Mutating a minibinder against a Rieske domain-containing protein

The target is a Rieske domain-containing protein from Gammaproteobacteria.

Target sequence: MSHILCKTSDIEDPGSKGFELKIKRKMQSIFVVHKDREFFAYYNDCPHTGATLEWQEDQFLDLDKALIQCATHDALFIINSGECIAGPCVGEALTSLPLSVIDDTLHLDI

Starting binder: SNYSMREVLEEAAELTRRYGKELYRAAKHAQRRGEDLEEGFFNAAMAIANMFLKRHGIRLSEREMRRVERVIRREARRVLRRM

A model of the two together, with the target as the first chain:
């Protein structure tokens, strides 16, 4: 089963957007990052504390929009892999989610 | 697939170059908190290299790891000079 998220144009490049979805009968928080014409989805669940990552609605990137940043303890993650490269959870990673683009629409394929 | 030590060292250097902009941003973030820029860059590059090793099930001796560290530190200096 897939979930329709948004139009590709709804997320700036670079940019990010959060979503609340019912997945397998349970409400889940996820986010999508758009960078260099690619899209990456992750659970909105910081490996360090389990806290949500965004510092404001839809704001999952650092100020330079080069890295994913967790607002709680400033863990920094590589956008295309979710790997933590700085902060308290180095050696851990965000949990990625499968995406596809069909007719300029983003789909979460779970 | 098996990685020779030469291949591990080459990949560590390549990952440092490939993610140079991201590593620099992480280093600047660390610098704003009072850490040395080169050390912040090196630490972030080591994180990427360690994830590569973990993903491929590569276990290195302490001596082999010191070789990886030296390669990454040398490459980090080269990348930072271009920034």

None of these binders has been made or tested, so all structures and effects on binding are predictions.

1. The starting binder is the first template, and the mutation is A47G, in helix 2, where the binder's Ala47 rests against target Ile85. If the binder takes on A47G, its engagement with the target will likely be severely impaired. Gly47 only grazes target Val90 and Gly91, and new contacts from binder Ile48 and Met51 do not compensate. Removing the methyl group probably costs both hydrophobic packing and helix stability.

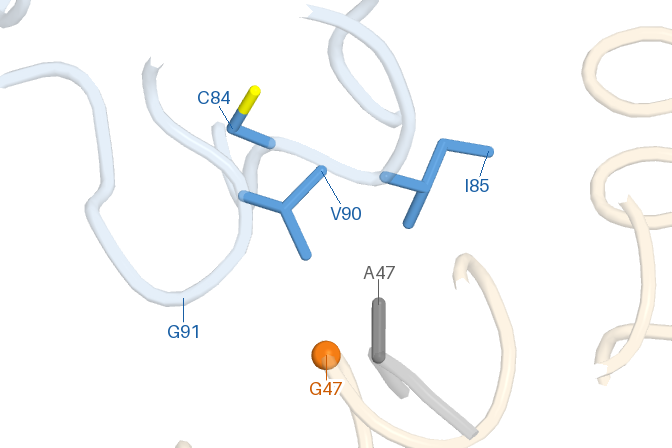
A47G beside target Ile85, Val90 and Gly91, with the old side chain in gray, the new residue in orange and target residues in blue. Dashes in these pictures mark polar contacts in a single prediction; a bond that most other predictions lack is treated as absent in the text.

2. Y19F removes the hydroxyl from Tyr19 in binder helix 1, which lies against target Ile78 and hydrogen-bonds to target Asn80. The change decreases predicted affinity, so the template stays. Phe19 still meets Ile78 but cannot form the hydrogen bond, which suggests that the hydroxyl makes a contribution of its own.

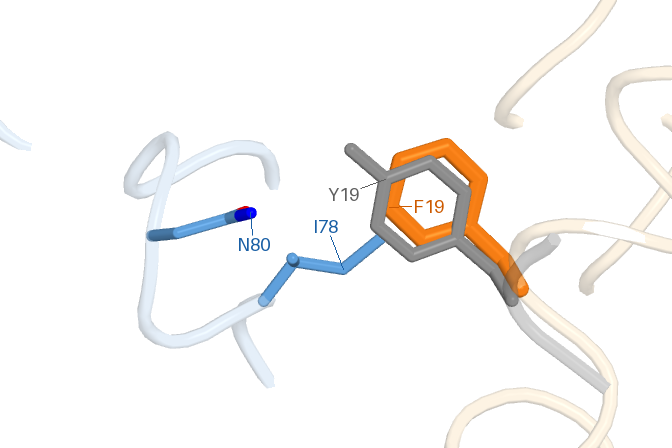
Y19F shown with target Ile78 and Asn80.

3. H29K replaces a helix 1 histidine that contacts the target's strand residues Asp74 and Leu76. If H29K goes ahead, the template is expected to remain the better binder. Lys29 keeps Leu76, leaves Asp74 and forms a salt bridge with target Asp62. A positive charge looks natural among these aspartates, but the bridge may not repay the cost of ordering a flexible lysine and losing the ring.

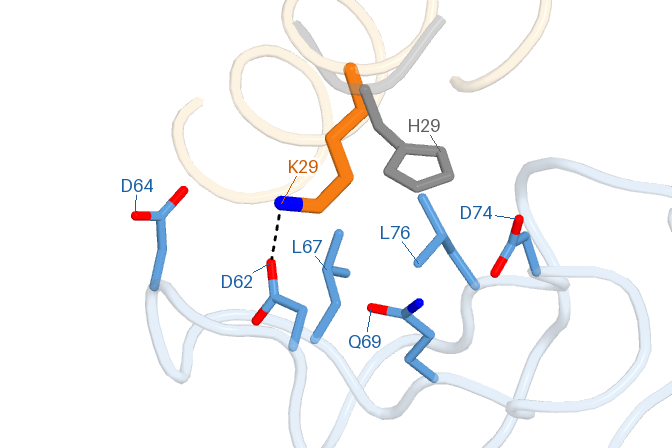
H29K among target Asp62, Asp74 and Leu76.

4. N43D puts a negative charge on helix 2, where the binder's Asn43 only brushes target Ile85. With this mutation, engagement will likely be more or less preserved, and the template is kept. Asp43 has no persistent contact with the target, so the position probably lies too far out for the swap to matter.

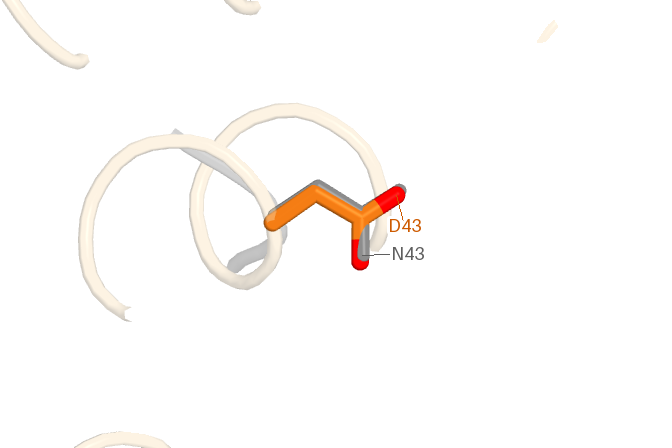
N43D, with no target residue near enough to be drawn.

5. A44V enlarges a helix 2 alanine that sits against target Ile85. The change lowers the binder's computed affinity and is dropped. Val44 still touches Ile85, but binder Ala26, on the other helix, loses its contact with that residue. The branched side chain may crowd the space where both helices close around the isoleucine.

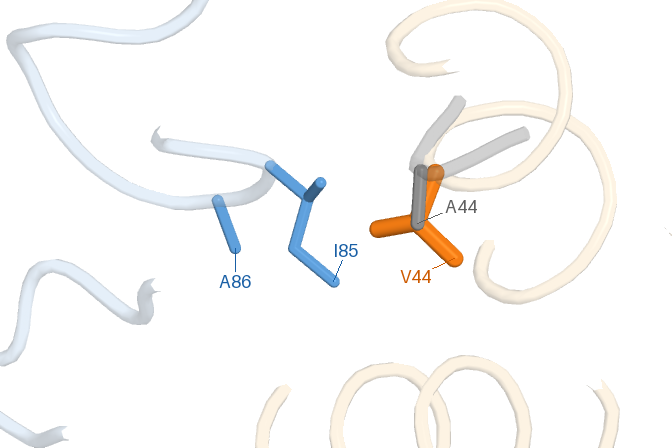
A44V next to target Ile85 and Ala86.

6. I48W puts tryptophan in place of binder Ile48, another helix 2 residue leaning on target Ile85. Should it go ahead, the template is predicted to be the better binder by a wide margin. The variant cannot be placed reliably on the target, so there are no new contacts to interpret. One plausible reason is that the indole is too large for this spot.

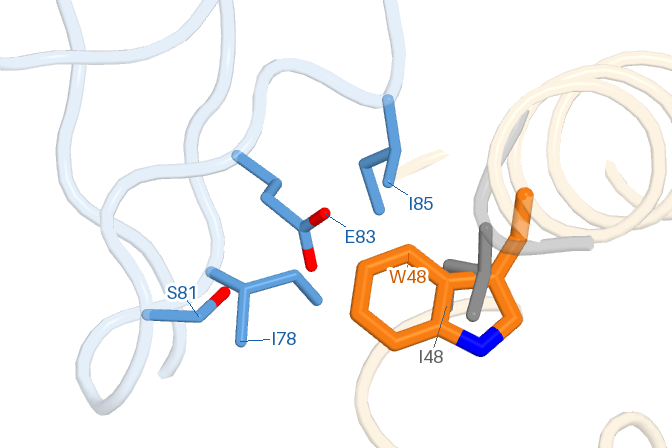
I48W with target Ile78, Glu83 and Ile85.

7. N43E swaps binder Asn43, with its faint touch on target Ile85, for a longer, acidic side chain. If the binder takes it on, engagement will likely stay about the same, and the template does not change. Like aspartate, glutamate finds no lasting partner here, which supports reading position 43 as peripheral.

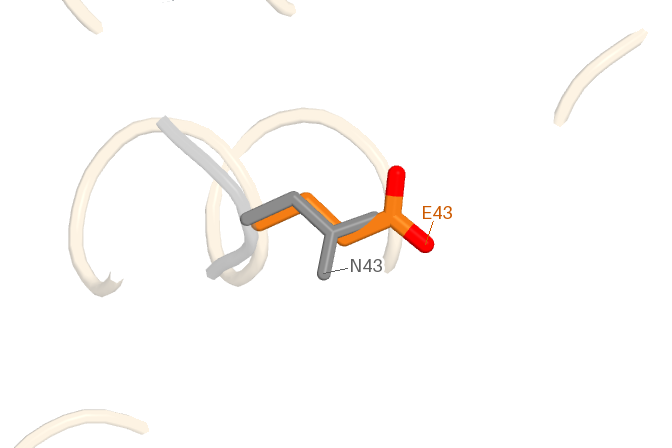
N43E, with no target residue within drawing range.

8. M51Q alters helix 2 where the binder's Met51 lies across target Glu83 and Gly91. The mutation reduces modelled affinity and is not kept. Gln51 holds on to Glu83 but no longer meets Gly91. Glutamine is similar in length to methionine, so its polar amide is probably just less suited to lying against this loop.

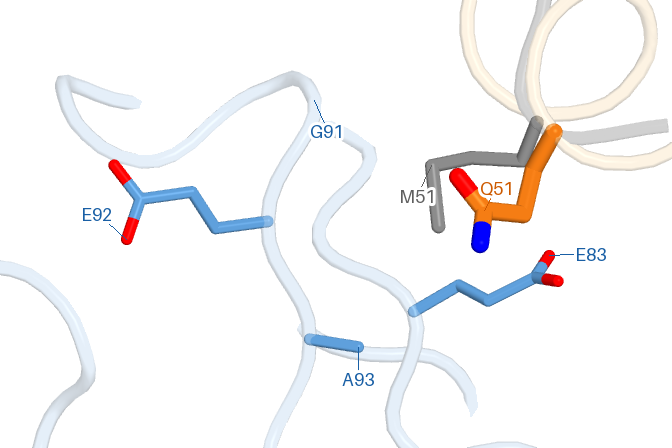
M51Q near target Glu83, Gly91, Glu92 and Ala93.

9. E22D shortens a helix 1 glutamate that touches target Leu67 and Ile78. If E22D goes ahead, the variant is expected to roughly match the template, which stays in place. Asp22 keeps both contacts. Elsewhere, binder Arg32 gains a salt bridge to target Asp64 while binder Arg25 stops packing against it, and binder Ala47 and Ile48 pick up target Val90 and Ile78, respectively. These adjustments apparently add up to little.

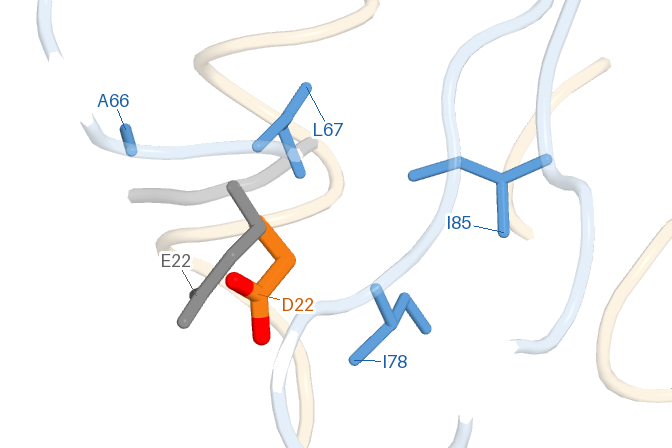
E22D shown with target Ala66, Leu67 and Ile78.

10. M51Y puts an aromatic ring where the binder's Met51 contacts target Glu83 and Gly91. With M51Y, engagement will likely be enhanced, and this variant becomes the template. Tyr51 keeps both partners and reaches target Ala93. Binder Lys54 now hydrogen-bonds to the Gly91 backbone, and binder Ala47 and Ile48 add target Val90 and Ile78. Those two packing contacts also appear with E22D, to no clear benefit, so the ring's broader cover of the loop and the new hydrogen bond are likelier explanations.

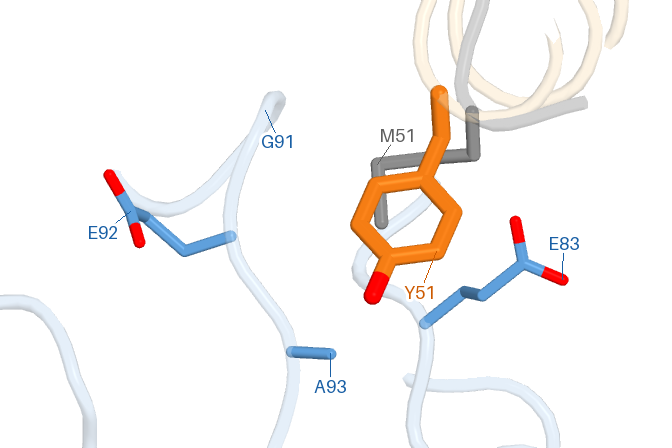
M51Y near target Glu83, Gly91, Glu92 and Ala93.

11. A47G is now applied to the Tyr51 template, in which Ala47 touches both Ile85 and Val90 of the target. The change decreases predicted affinity, so alanine stays. Gly47 merely skims target Val90 and Gly91, and binder Lys54 loses its backbone hydrogen bond. Binder Leu23 reaches target Ile85 and binder Tyr51 reaches target Glu92, but these seem not to make up for the missing methyl.

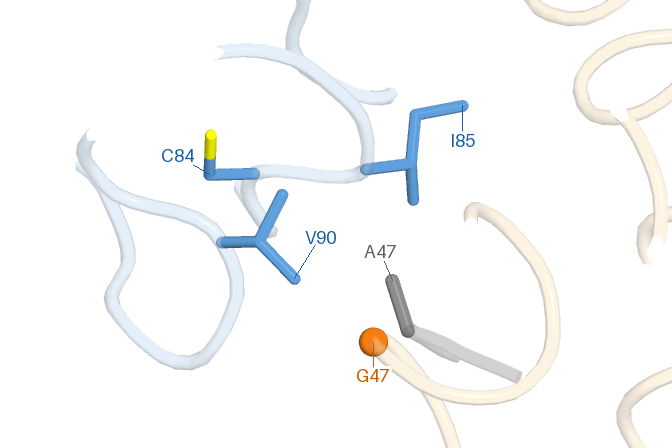
A47G beside target Cys84, Ile85 and Val90.

12. H29F replaces binder His29, which in this template hydrogen-bonds to target Asp62 and rests against both it and target Leu76. If H29F goes ahead, the template is predicted to remain the stronger binder. Phe29 contacts target Asp74 and Leu76 but gives up Asp62, and binder Tyr51 slips off target Gly91. Together with H29K, this suggests that the acidic patch prefers a ring that can also donate a hydrogen bond.

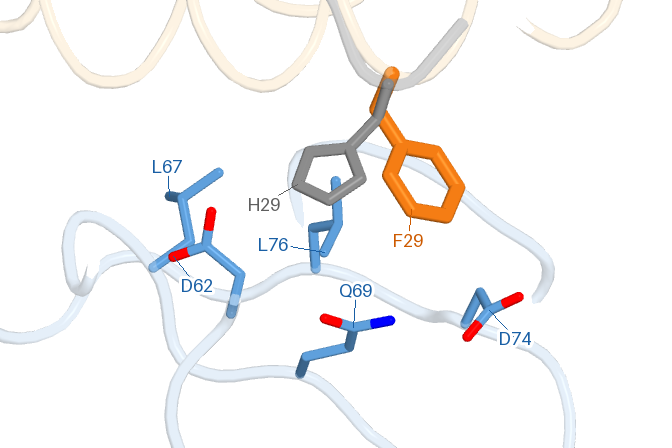
H29F among target Asp62, Asp74 and Leu76.

13. E22I makes binder position 22 hydrophobic, where the glutamate currently leans on target Leu67. If the binder takes on E22I, engagement will likely be impaired, so Glu22 is retained. Ile22 trades Leu67 for target Ile78. Binder Tyr51 gains hydrogen bonds to the backbone of target Cys84 and Gly91 but leaves Ala93, while binder Arg25 and Ala47 lose target Leu67 and Val90. Changes on both helices suggest that the whole binder settles a little differently, and less favorably.

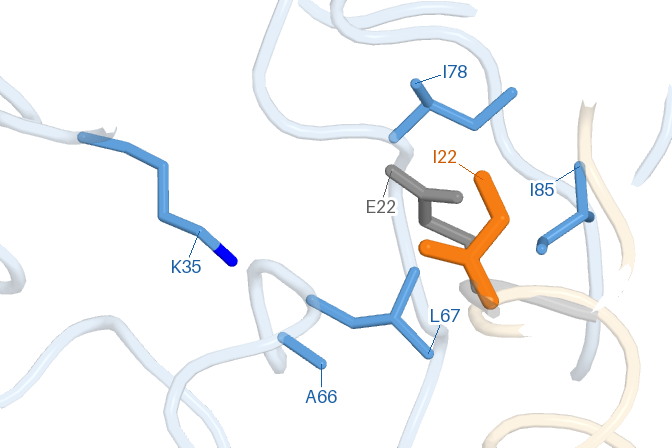
E22I shown with target Ala66, Leu67 and Ile78.

14. A47F puts a large ring where the binder's Ala47 meets target Ile85 and Val90. The change sharply decreases computed affinity and is discarded. Phe47 touches a long stretch of the target, including Cys84, Ile85, Ala86, Gly87, Cys89 and Val90, so the contacts alone do not explain the result. Fitting the ring there may strain the close approach of helix 2.

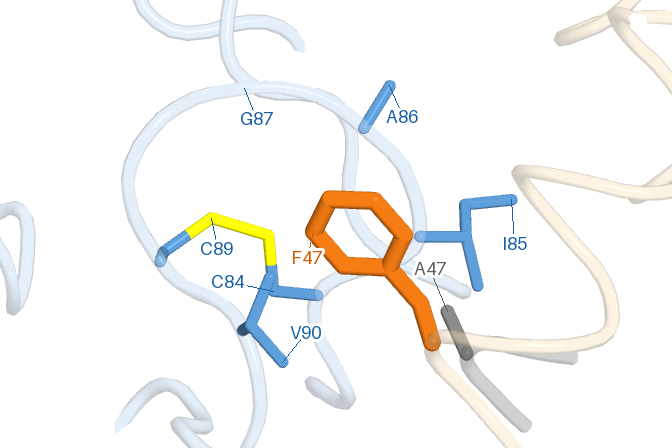
A47F with target Cys84, Ile85, Ala86, Gly87, Cys89 and Val90.

15. I48L moves the side-chain branch of binder Ile48, which contacts target Ile78 and Ile85. If I48L goes ahead, the template is expected to be outperformed, and this variant takes its place. Leu48 keeps Ile85 and exchanges Ile78 for target Glu83, while binder Arg33 gains a salt bridge to target Asp74. Leucine is the same size as isoleucine but better suited to a helix, and its shape may let the binder seat more comfortably.

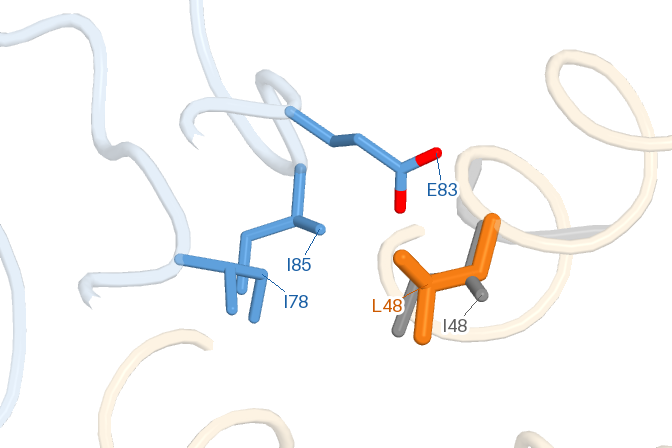
I48L with target Ile78, Glu83 and Ile85.

16. A47G is tried on the template carrying Leu48 and Tyr51, where Ala47 still lies against target Ile85 and Val90. With this mutation, engagement will likely be weakened, and the template stands. Gly47 hardly reaches target Val90 and Gly91. Binder Leu48 picks up target Ile78, but binder Arg25 loses its packing against target Asp64 and binder Lys54 loses its hydrogen bond. The same direction in three backgrounds points to the alanine itself being useful.

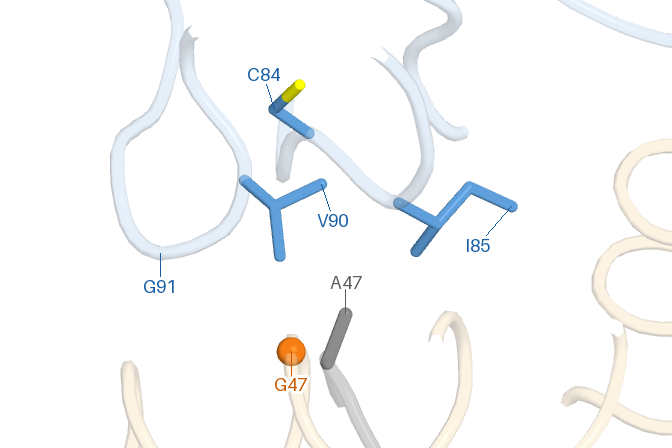
A47G beside target Ile85, Val90 and Gly91.

The best design overall carries M51Y and I48L, and it is predicted to bind far better than the starting binder, with a confidently modelled interface.

Final binder: SNYSMREVLEEAAELTRRYGKELYRAAKHAQRRGEDLEEGFFNAAMALANYFLKRHGIRLSEREMRRVERVIRREARRVLRRM

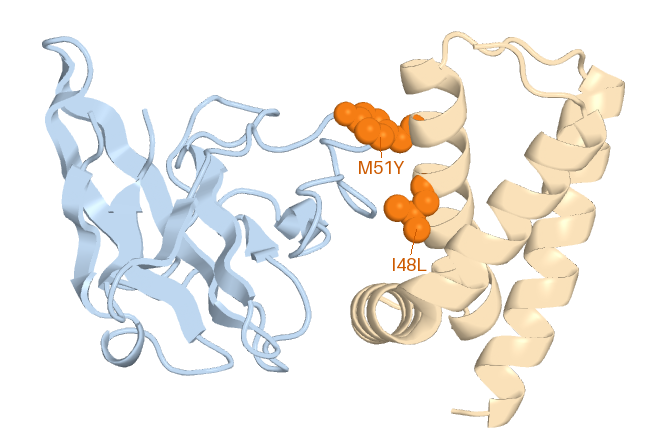
The whole final complex, with the target in pale blue, the binder in pale orange and the side chains changed by I48L and M51Y as orange spheres.

The predictions favor a binder that surrounds target Ile85 with small and medium hydrophobic side chains: alanine at binder positions 26, 44 and 47, and leucine at 48. Next to that cluster they favor tyrosine at 51, covering target Glu83 and the loop from Gly91 to Ala93, with binder Lys54 bonding to the loop's backbone.

On helix 1, the preference is for polar groups that also pack. Binder Tyr19 offers its hydroxyl to target Asn80, binder His29 pairs with target Asp62, and position 22 takes glutamate or, in the starting background, aspartate. Binder Arg25 and Arg33 form modelled salt bridges with target Asp64 and Asp74, though neither arginine is probed by mutation. Position 43 appears indifferent to either acid.

The predictions argue against extra bulk at binder positions 44, 47 and 48, and against glycine at 47, glutamine at 51, lysine at 29, and the nonpolar replacements tried at 19, 22 and 29. What they favor is a close, uncrowded fit around target Ile85 with the flanking hydrogen bonds intact.